# Designing a minibinder against a sulphohydrolase C-terminal domain

A protein surface that mixes exposed backbone, oily side chains and charges poses a problem of exchange: a binder must replace the water it displaces with suitable partners for all three. The site here, on an N-sulphoglucosamine sulphohydrolase C-terminal domain-containing protein from Bilateria, is such a surface, made of a strand, helices and loops.

Target sequence: MYYPIRSIHQGAYRLLHNLHYLMPFPIDQDFYVSPTFQDLLNNTLAGRPTGWFKTLQQYYYRDRWELFDLRSDPEETVNLAGDPALAPVLESLRDRLVKWQWDTGDPWVCGPDAVLEDKLEPHCRPLYNGL

Starting binder, 74 residues: GKHYLIPVIYKDRKGNEQNAYIFIEEREVDGKTVYRAIVENEVYDDEGNLEDIIDDYYFGLTLKDLIEILKRYQ

This is the structural model for those sequences.
Amino acid sequence: MYYPIRSIHQGAYRLLHNLHYLMPFPIDQDFYVSPTFQDLLNNTLAGRPTGWFKTLQQYYYRDRWELFDLRSDPEETVNLAGDPALAPVLESLRDRLVKWQWDTGDPWVCGPDAVLEDKLEPHCRPLYNGL
Amino acid sequence: GKHYLIPVIYKDRKGNEQNAYIFIEEREVDGKTVYRAIVENEVYDDEGNLEDIIDDYYFGLTLKDLIEILKRYQ
């Protein structure tokens, strides 16, 4: 079971790229049938509190980019990627992550909408031909 | 749950040597053993200083899944 995430951590900040953000986070069949998960599901469907630090919506549907300040938010509960004051931090971390992915041949460097094609020279090839 | 931190040296897809730590967490969820793994690649600058840690995440692993992941790193 694989949900591709690439992350870079420098100082107090962690940037995550959730490459399959348009798809729900995969669930292990064993976890889905567990009493713990079924209790979360039943309380969520009934509109009752779950006691969990995130909602089932937040568990299943993650933003493409997430930025967390690990000193003030070690549980990674507040996504700062939309904060314009942190845009330079996000851009710096993203550029370094992408450079690493190119330098190491990570096929997900082109994701989510393209794949790395590396037969003659490396480039990104779109997954879709357009509609 | 139980935690493991394993230092590894491996070759990336370009054939270059990389240094990483593999963080593994073992948990019991409703009587079943579940793992997660984070491969923490250490990126150094030209002066030998640690510049970044770049991670690949693996969630909801069985022991079999974990073994398959570890094979990629030795």

Structures and outcomes are computed, not measured: every effect on binding is a judgment drawn from how a structure prediction model scores the interface. Each step makes substitutions in the parent, the best binder so far, and is compared with it. The parent stays unless a variant is superior.

## Interface margins and the binder's own sheet

What do D12Y and D52Q do together? Binder D12 rests against target T104, while D52 touches target I8 and forms a salt bridge with R96. The variant is inferior by the score. The model cannot place it reliably, so neither substitution can be singled out.

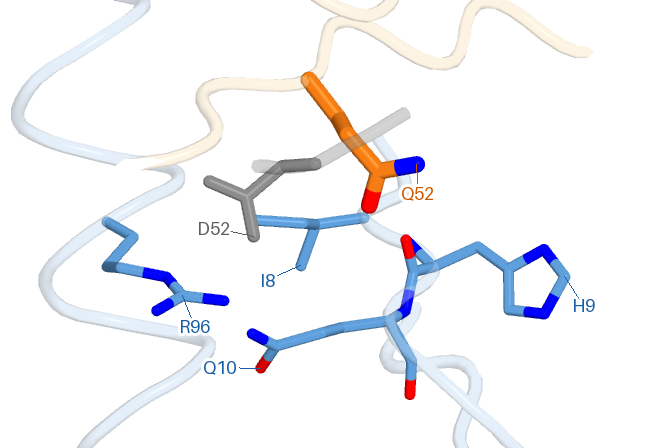
D52Q, overlaid on the parent's pose near target I8, H9, Q10 and R96, with the old side chain gray, the new one orange and target residues blue. Here and below, any dashes link polar atoms that lie close in one sampled model; the text goes by what most predictions agree on, which may be fewer bonds.

How does A37L fare? Binder A37, on strand 3, has no consistent contact with the target. By the score the variant is far superior, and it becomes the parent. L37 stays out of contact too, but binder R27 gains a salt bridge to target D28 and binder E28 a backbone hydrogen bond to target Q29, while a few contacts, including binder I54 with target L97, disappear. The larger leucine may improve packing within the binder and so reposition strand 2.

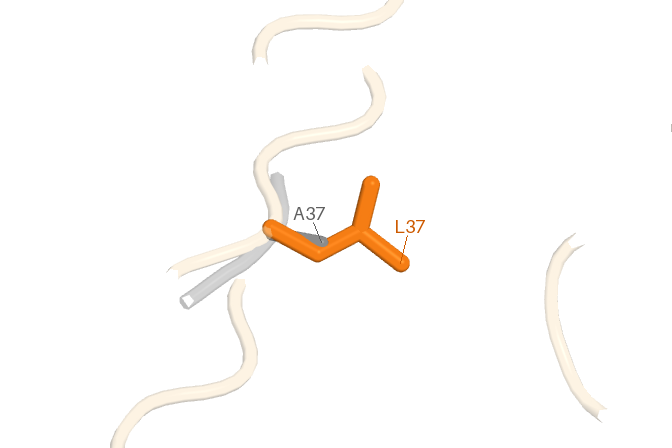
A37L, with the old binder overlaid on the new pose and no target residue near enough to draw.

## Around the target's W100 helix

What follows from Y10K? Binder Y10 only grazes target W100. The result is far inferior by the score, and no dependable pose emerges. So faint a contact explains little; the ring may support the binder's fold, or lysine may be unwelcome beside a tryptophan.

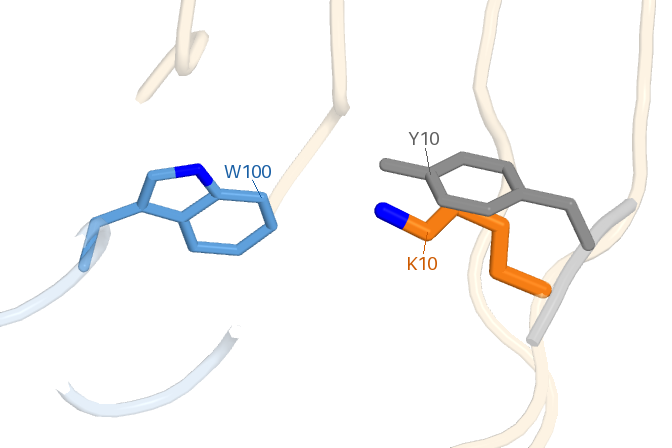
Y10K, overlaid on the parent's pose beside target W100.

What about K14Y with D52N? Binder K14 lies against target T104 and G105; D52 touches target I8, hydrogen-bonds to Q10 and pairs with R96. This combination scores as far inferior. Y14 adds contact with target D103 and a hydrogen bond to D118, but N52 merely brushes the target strand, and binder Q18 leaves target W100. The loop's new contacts may come at the cost of fit elsewhere, though the two substitutions cannot be separated here.

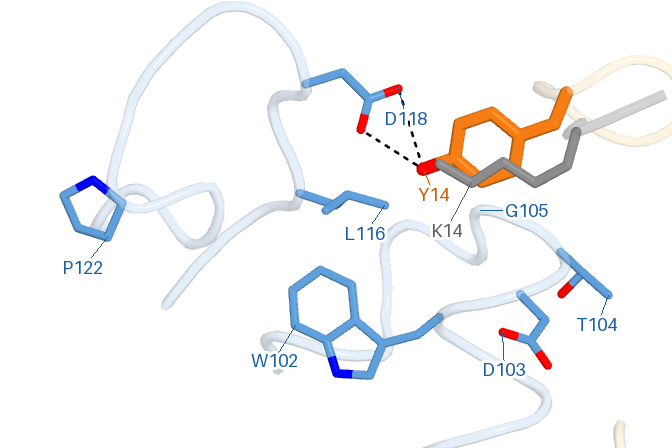
K14Y among target W102, D103, T104, G105, D118 and P122.

## Where the target's strand meets its helix

What happens with I54S? Binder I54, on strand 4, sits against target I8 and W100. The score marks the variant as inferior. S54 makes a backbone hydrogen bond with target S7 but loses both side-chain contacts, and the binder shifts, breaking the bond between its E28 and target Q29. Serine is probably too small and polar for this hydrophobic spot.

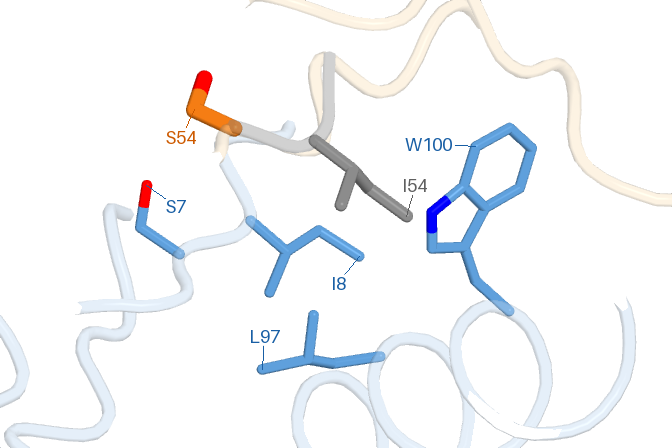
I54S with target S7, I8, L97 and W100.

And with I54W, which replaces the same isoleucine against target I8 and W100? This one is far inferior by the score. The binder shifts again, and W54 touches target R14 and bonds to the S7 backbone instead of filling the old site. With the serine result, this suggests a space that suits a medium-sized aliphatic side chain.

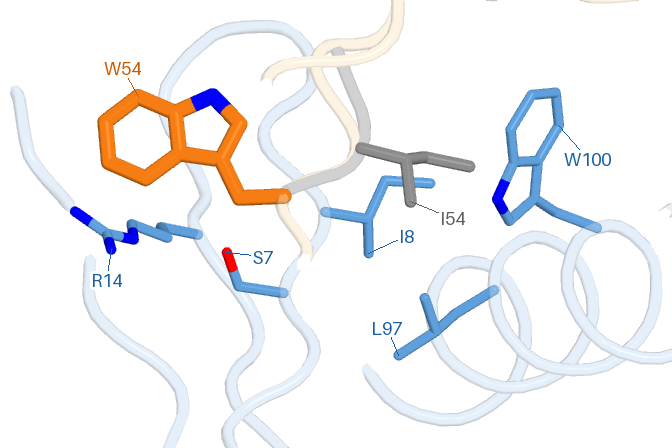
I54W with target S7, I8, R14, L97 and W100.

## The two ends of strand 4 and their neighbours

How do V29N and Y58M compare with the parent? Binder V29 contacts target D28, and Y58 lies against target Y2 and hydrogen-bonds to R6. The pair is inferior by the score. N29 hardly reaches target Q29. M58 keeps Y2 but lacks the bond to R6, and binder F59 loses its backbone bond to target Y3. Removing the ring may loosen the strand pairing, although V29N could contribute.

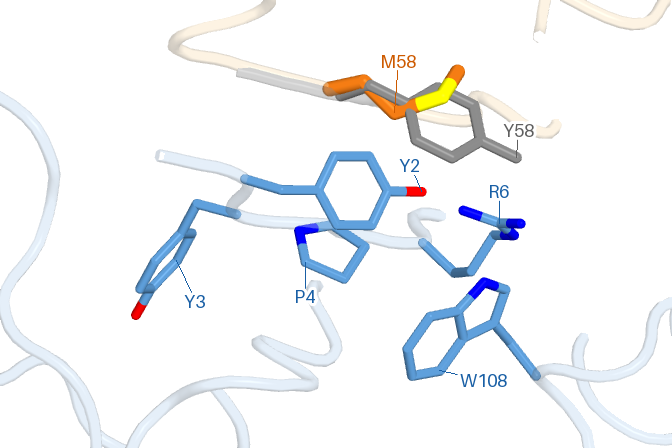
Y58M with target Y2, Y3, P4, R6 and W108.

What is the effect of Q18K and I54K? Binder Q18 and I54 both touch target W100, and I54 also touches I8. By the score, the variant is far inferior. Its placement is uncertain. Burying charge on a hydrophobic patch is a plausible cause, consistent with the other results at position 54, but the lysines are not tested separately.

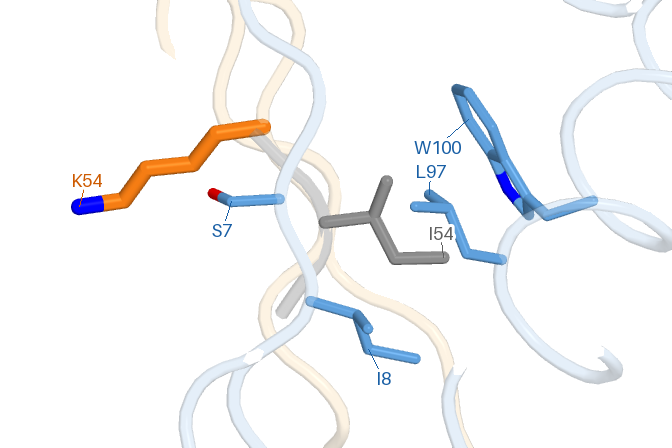
I54K with target S7, I8, L97 and W100.

What does N41W bring? Binder N41, on strand 3, also leans on target W100. The substitution proves far inferior by the score and leaves the model without a trustworthy pose. Tryptophans can stack, but there may be no room for a second large ring here.

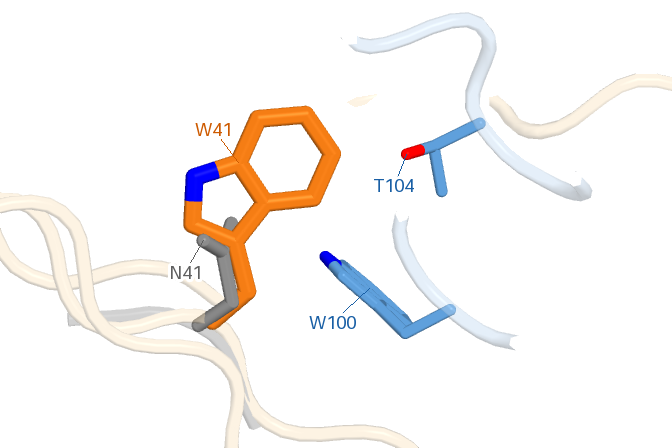
N41W, overlaid on the parent's pose near target W100 and T104.

How does Y58I perform alone? Binder Y58 contacts target Y2 and hydrogen-bonds to R6. The score rates the variant far inferior. I58 still touches Y2, but the R6 bond is gone, as are binder F59's backbone bond to target Y3 and binder D65's contact with target Y2. Methionine shows the same losses, suggesting that a broad ring helps hold this end of the sheet in place.

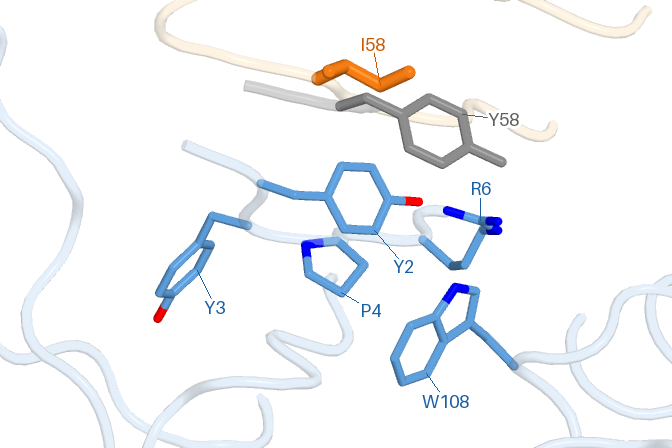
Y58I with target Y2, Y3, P4, R6 and W108.

What comes of D65F? Binder D65, in the helix, touches target Y2. The outcome is far inferior by the score, with no settled pose. Phenylalanine might crowd Y2 or disturb the binder's helix; the contacts do not say.

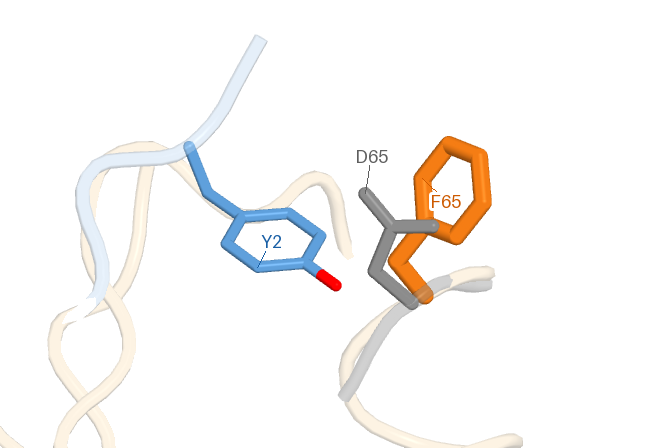
D65F, overlaid on the parent's pose beside target Y2.

Where do E28H and Y58W land? Binder E28 touches target Q29 and pairs with its backbone, while Y58 meets target Y2 and R6. The variant is about level by the score and is not carried forward. H28 keeps the backbone pairing and adds a hydrogen bond to target D28. W58 keeps Y2 without the R6 bond. Unless H28 masks a loss, the aromatic ring seems to matter more than tyrosine's hydroxyl.

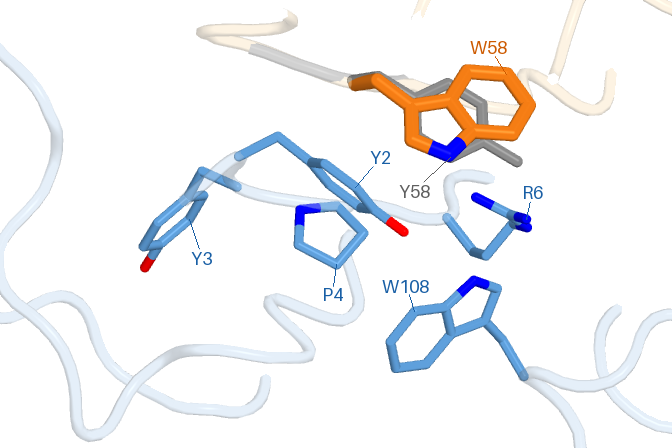
Y58W with target Y2, Y3, P4, R6 and W108.

What about I53T with Y58L? Binder I53 pairs its backbone with target H9, and Y58 again starts against target Y2 and R6. Together they are far inferior by the score. No reliable pose is found. This fits a preference for an aromatic residue at 58, but I53T may share the responsibility.

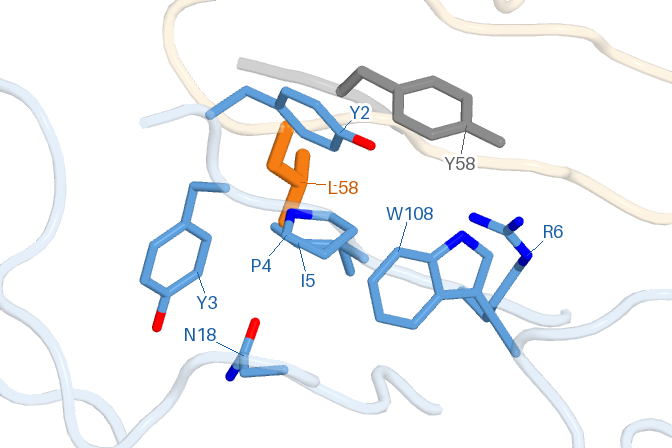
Y58L, overlaid on the parent's pose near target Y2, Y3, P4, I5, R6 and W108.

## Charged residues along the interface

How do Q18M and E51Q fare? Binder Q18 touches target W100, and E51 forms a salt bridge with target R96. The score puts the variant far below the parent. M18 contacts both W100 and T104, but Q51 scarcely meets R96, and binder R27 and E28 lose their bonds to target D28 and Q29. Losing the acid beside R96 may be costly, though it is not tested alone.

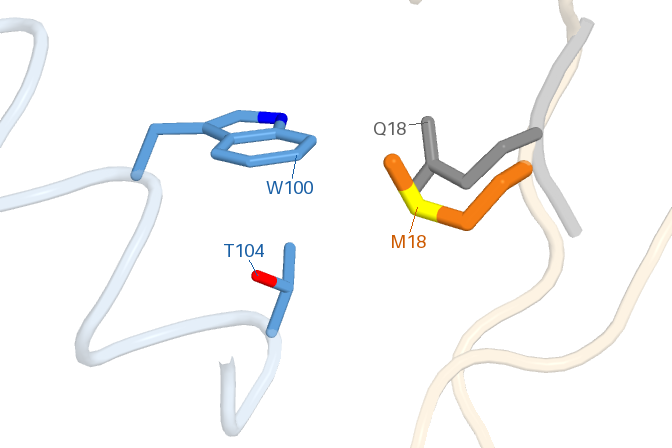
Q18M with target W100 and T104.

What do R27Y and L61Y change? Binder R27 touches target D28 and forms a salt bridge with it; L61 rests on target Y2. This variant is far inferior by the score. Each tyrosine keeps its predecessor's neighbour, and only the salt bridge disappears. That need not be the cause, since either ring could fit awkwardly in ways the contacts do not show.

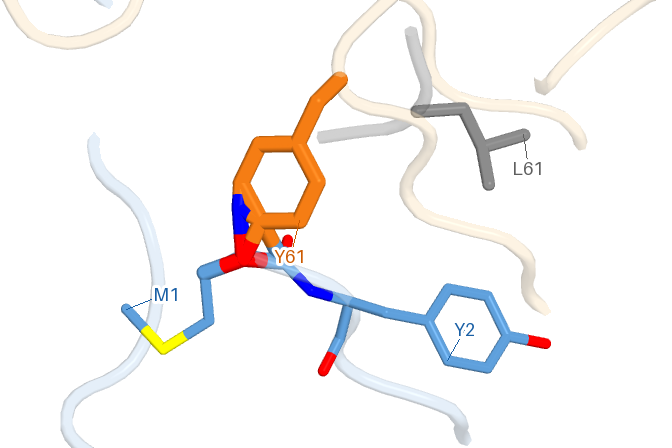
L61Y with target M1 and Y2.

What results from L5Y and R27I? Binder L5 has no regular target contact, while R27 has its salt bridge to target D28. The variant is superior by the score, and both substitutions enter the parent. Y5 remains away from the target, I27 touches D28, and binder I54 regains target L97. The salt bridge is thus dispensable in this setting. Isoleucine and tyrosine both suit strands and may steady the binder's sheet, but neither can take the credit alone.

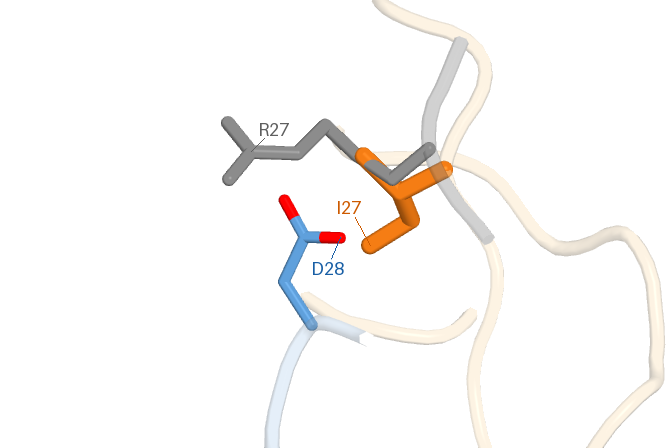
R27I beside target D28.

How do D56L and Y57V compare? Binder D56 forms a salt bridge with target R6 but lies near the like-charged target D106; Y57 touches target I5 and pairs with its backbone. By the score the pair is superior, and it is carried forward. L56 lies against target R6 and W100, while V57 keeps I5 and adds a backbone hydrogen bond to R6. Binder R13 moves from target P107 to W102 and P122, and K14 leaves target T104 and G105. Trading a repelled acid for hydrophobic contact probably helps, although valine's preference for strands may also count.

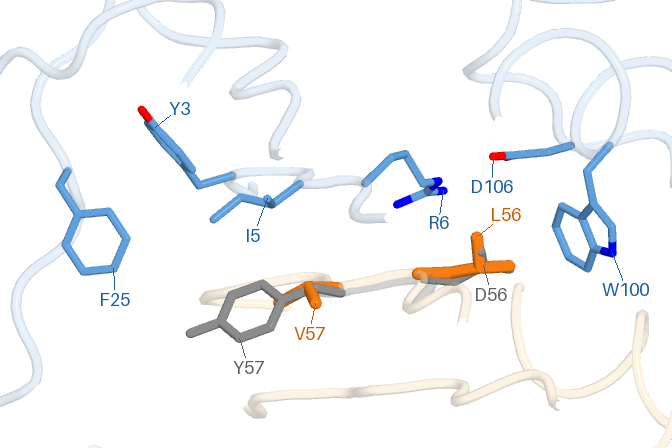
D56L and Y57V with target Y3, I5, R6, F25, W100 and D106.

What does D52N do by itself? Binder D52 touches target I8, hydrogen-bonds to Q10 and forms a salt bridge with R96. The score is essentially unchanged, so the parent stays. N52 keeps I8 and Q10 without the salt bridge, suggesting that size and hydrogen bonding matter more here than charge. It also points to K14Y, or the combination, for the earlier setback with D52N, though that parent was different.

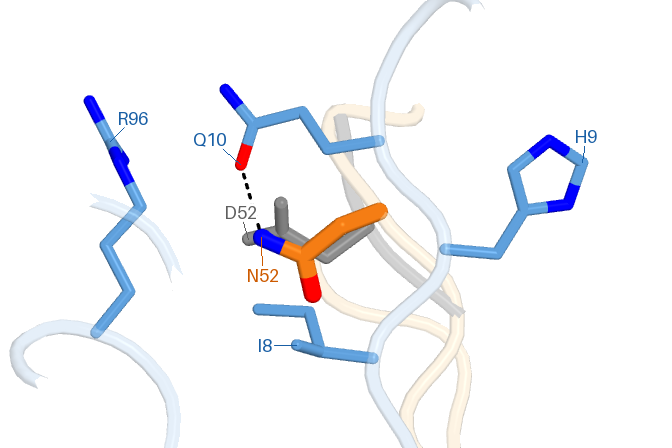
D52N with target I8, H9, Q10 and R96.

## What the target asks of a binder

The best design carries L5Y, R27I, A37L, D56L and Y57V. It is far superior to the start by the score, and its interface is predicted with confidence.

Final binder: GKHYYIPVIYKDRKGNEQNAYIFIEEIEVDGKTVYRLIVENEVYDDEGNLEDIIDLVYFGLTLKDLIEILKRYQ

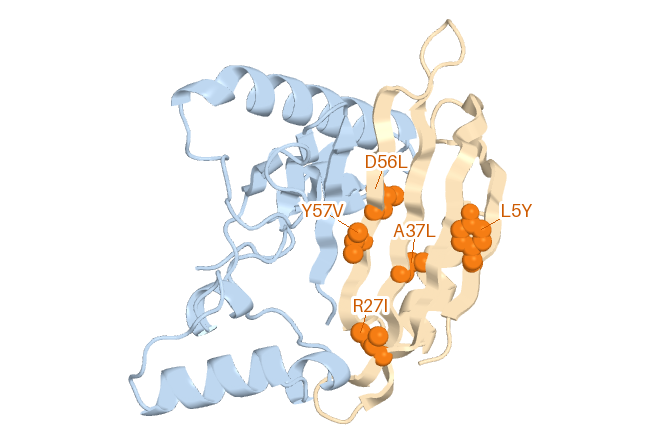
The final complex, with the target pale blue, the binder pale orange and side chains that differ from the start as orange spheres.

The predictions favor a binder that extends the target's sheet, pairing binder residues 53, 55, 57 and 59 with the backbone of target H9, S7, I5 and Y3. A second backbone link joins binder 28 to target Q29. Around target W100, they favor a medium aliphatic residue at binder 54 and a modest side chain at 41, with leucine at 56 alongside valine at 57. Binder 58 appears to need an aromatic ring against target Y2.

Charge is favored selectively. Keeping binder E51 beside target R96 is prudent, whereas the salt bridges at binder 27, 52 and 56 can be spared in the settings tested. Away from the interface, leucine at binder 37 gives the largest predicted gain.

The predictions argue against serine or tryptophan at binder 54, non-aromatic replacements at 58, bulky rings at 41 or 65, and lysine at 10 or, as a pair, at 18 and 54.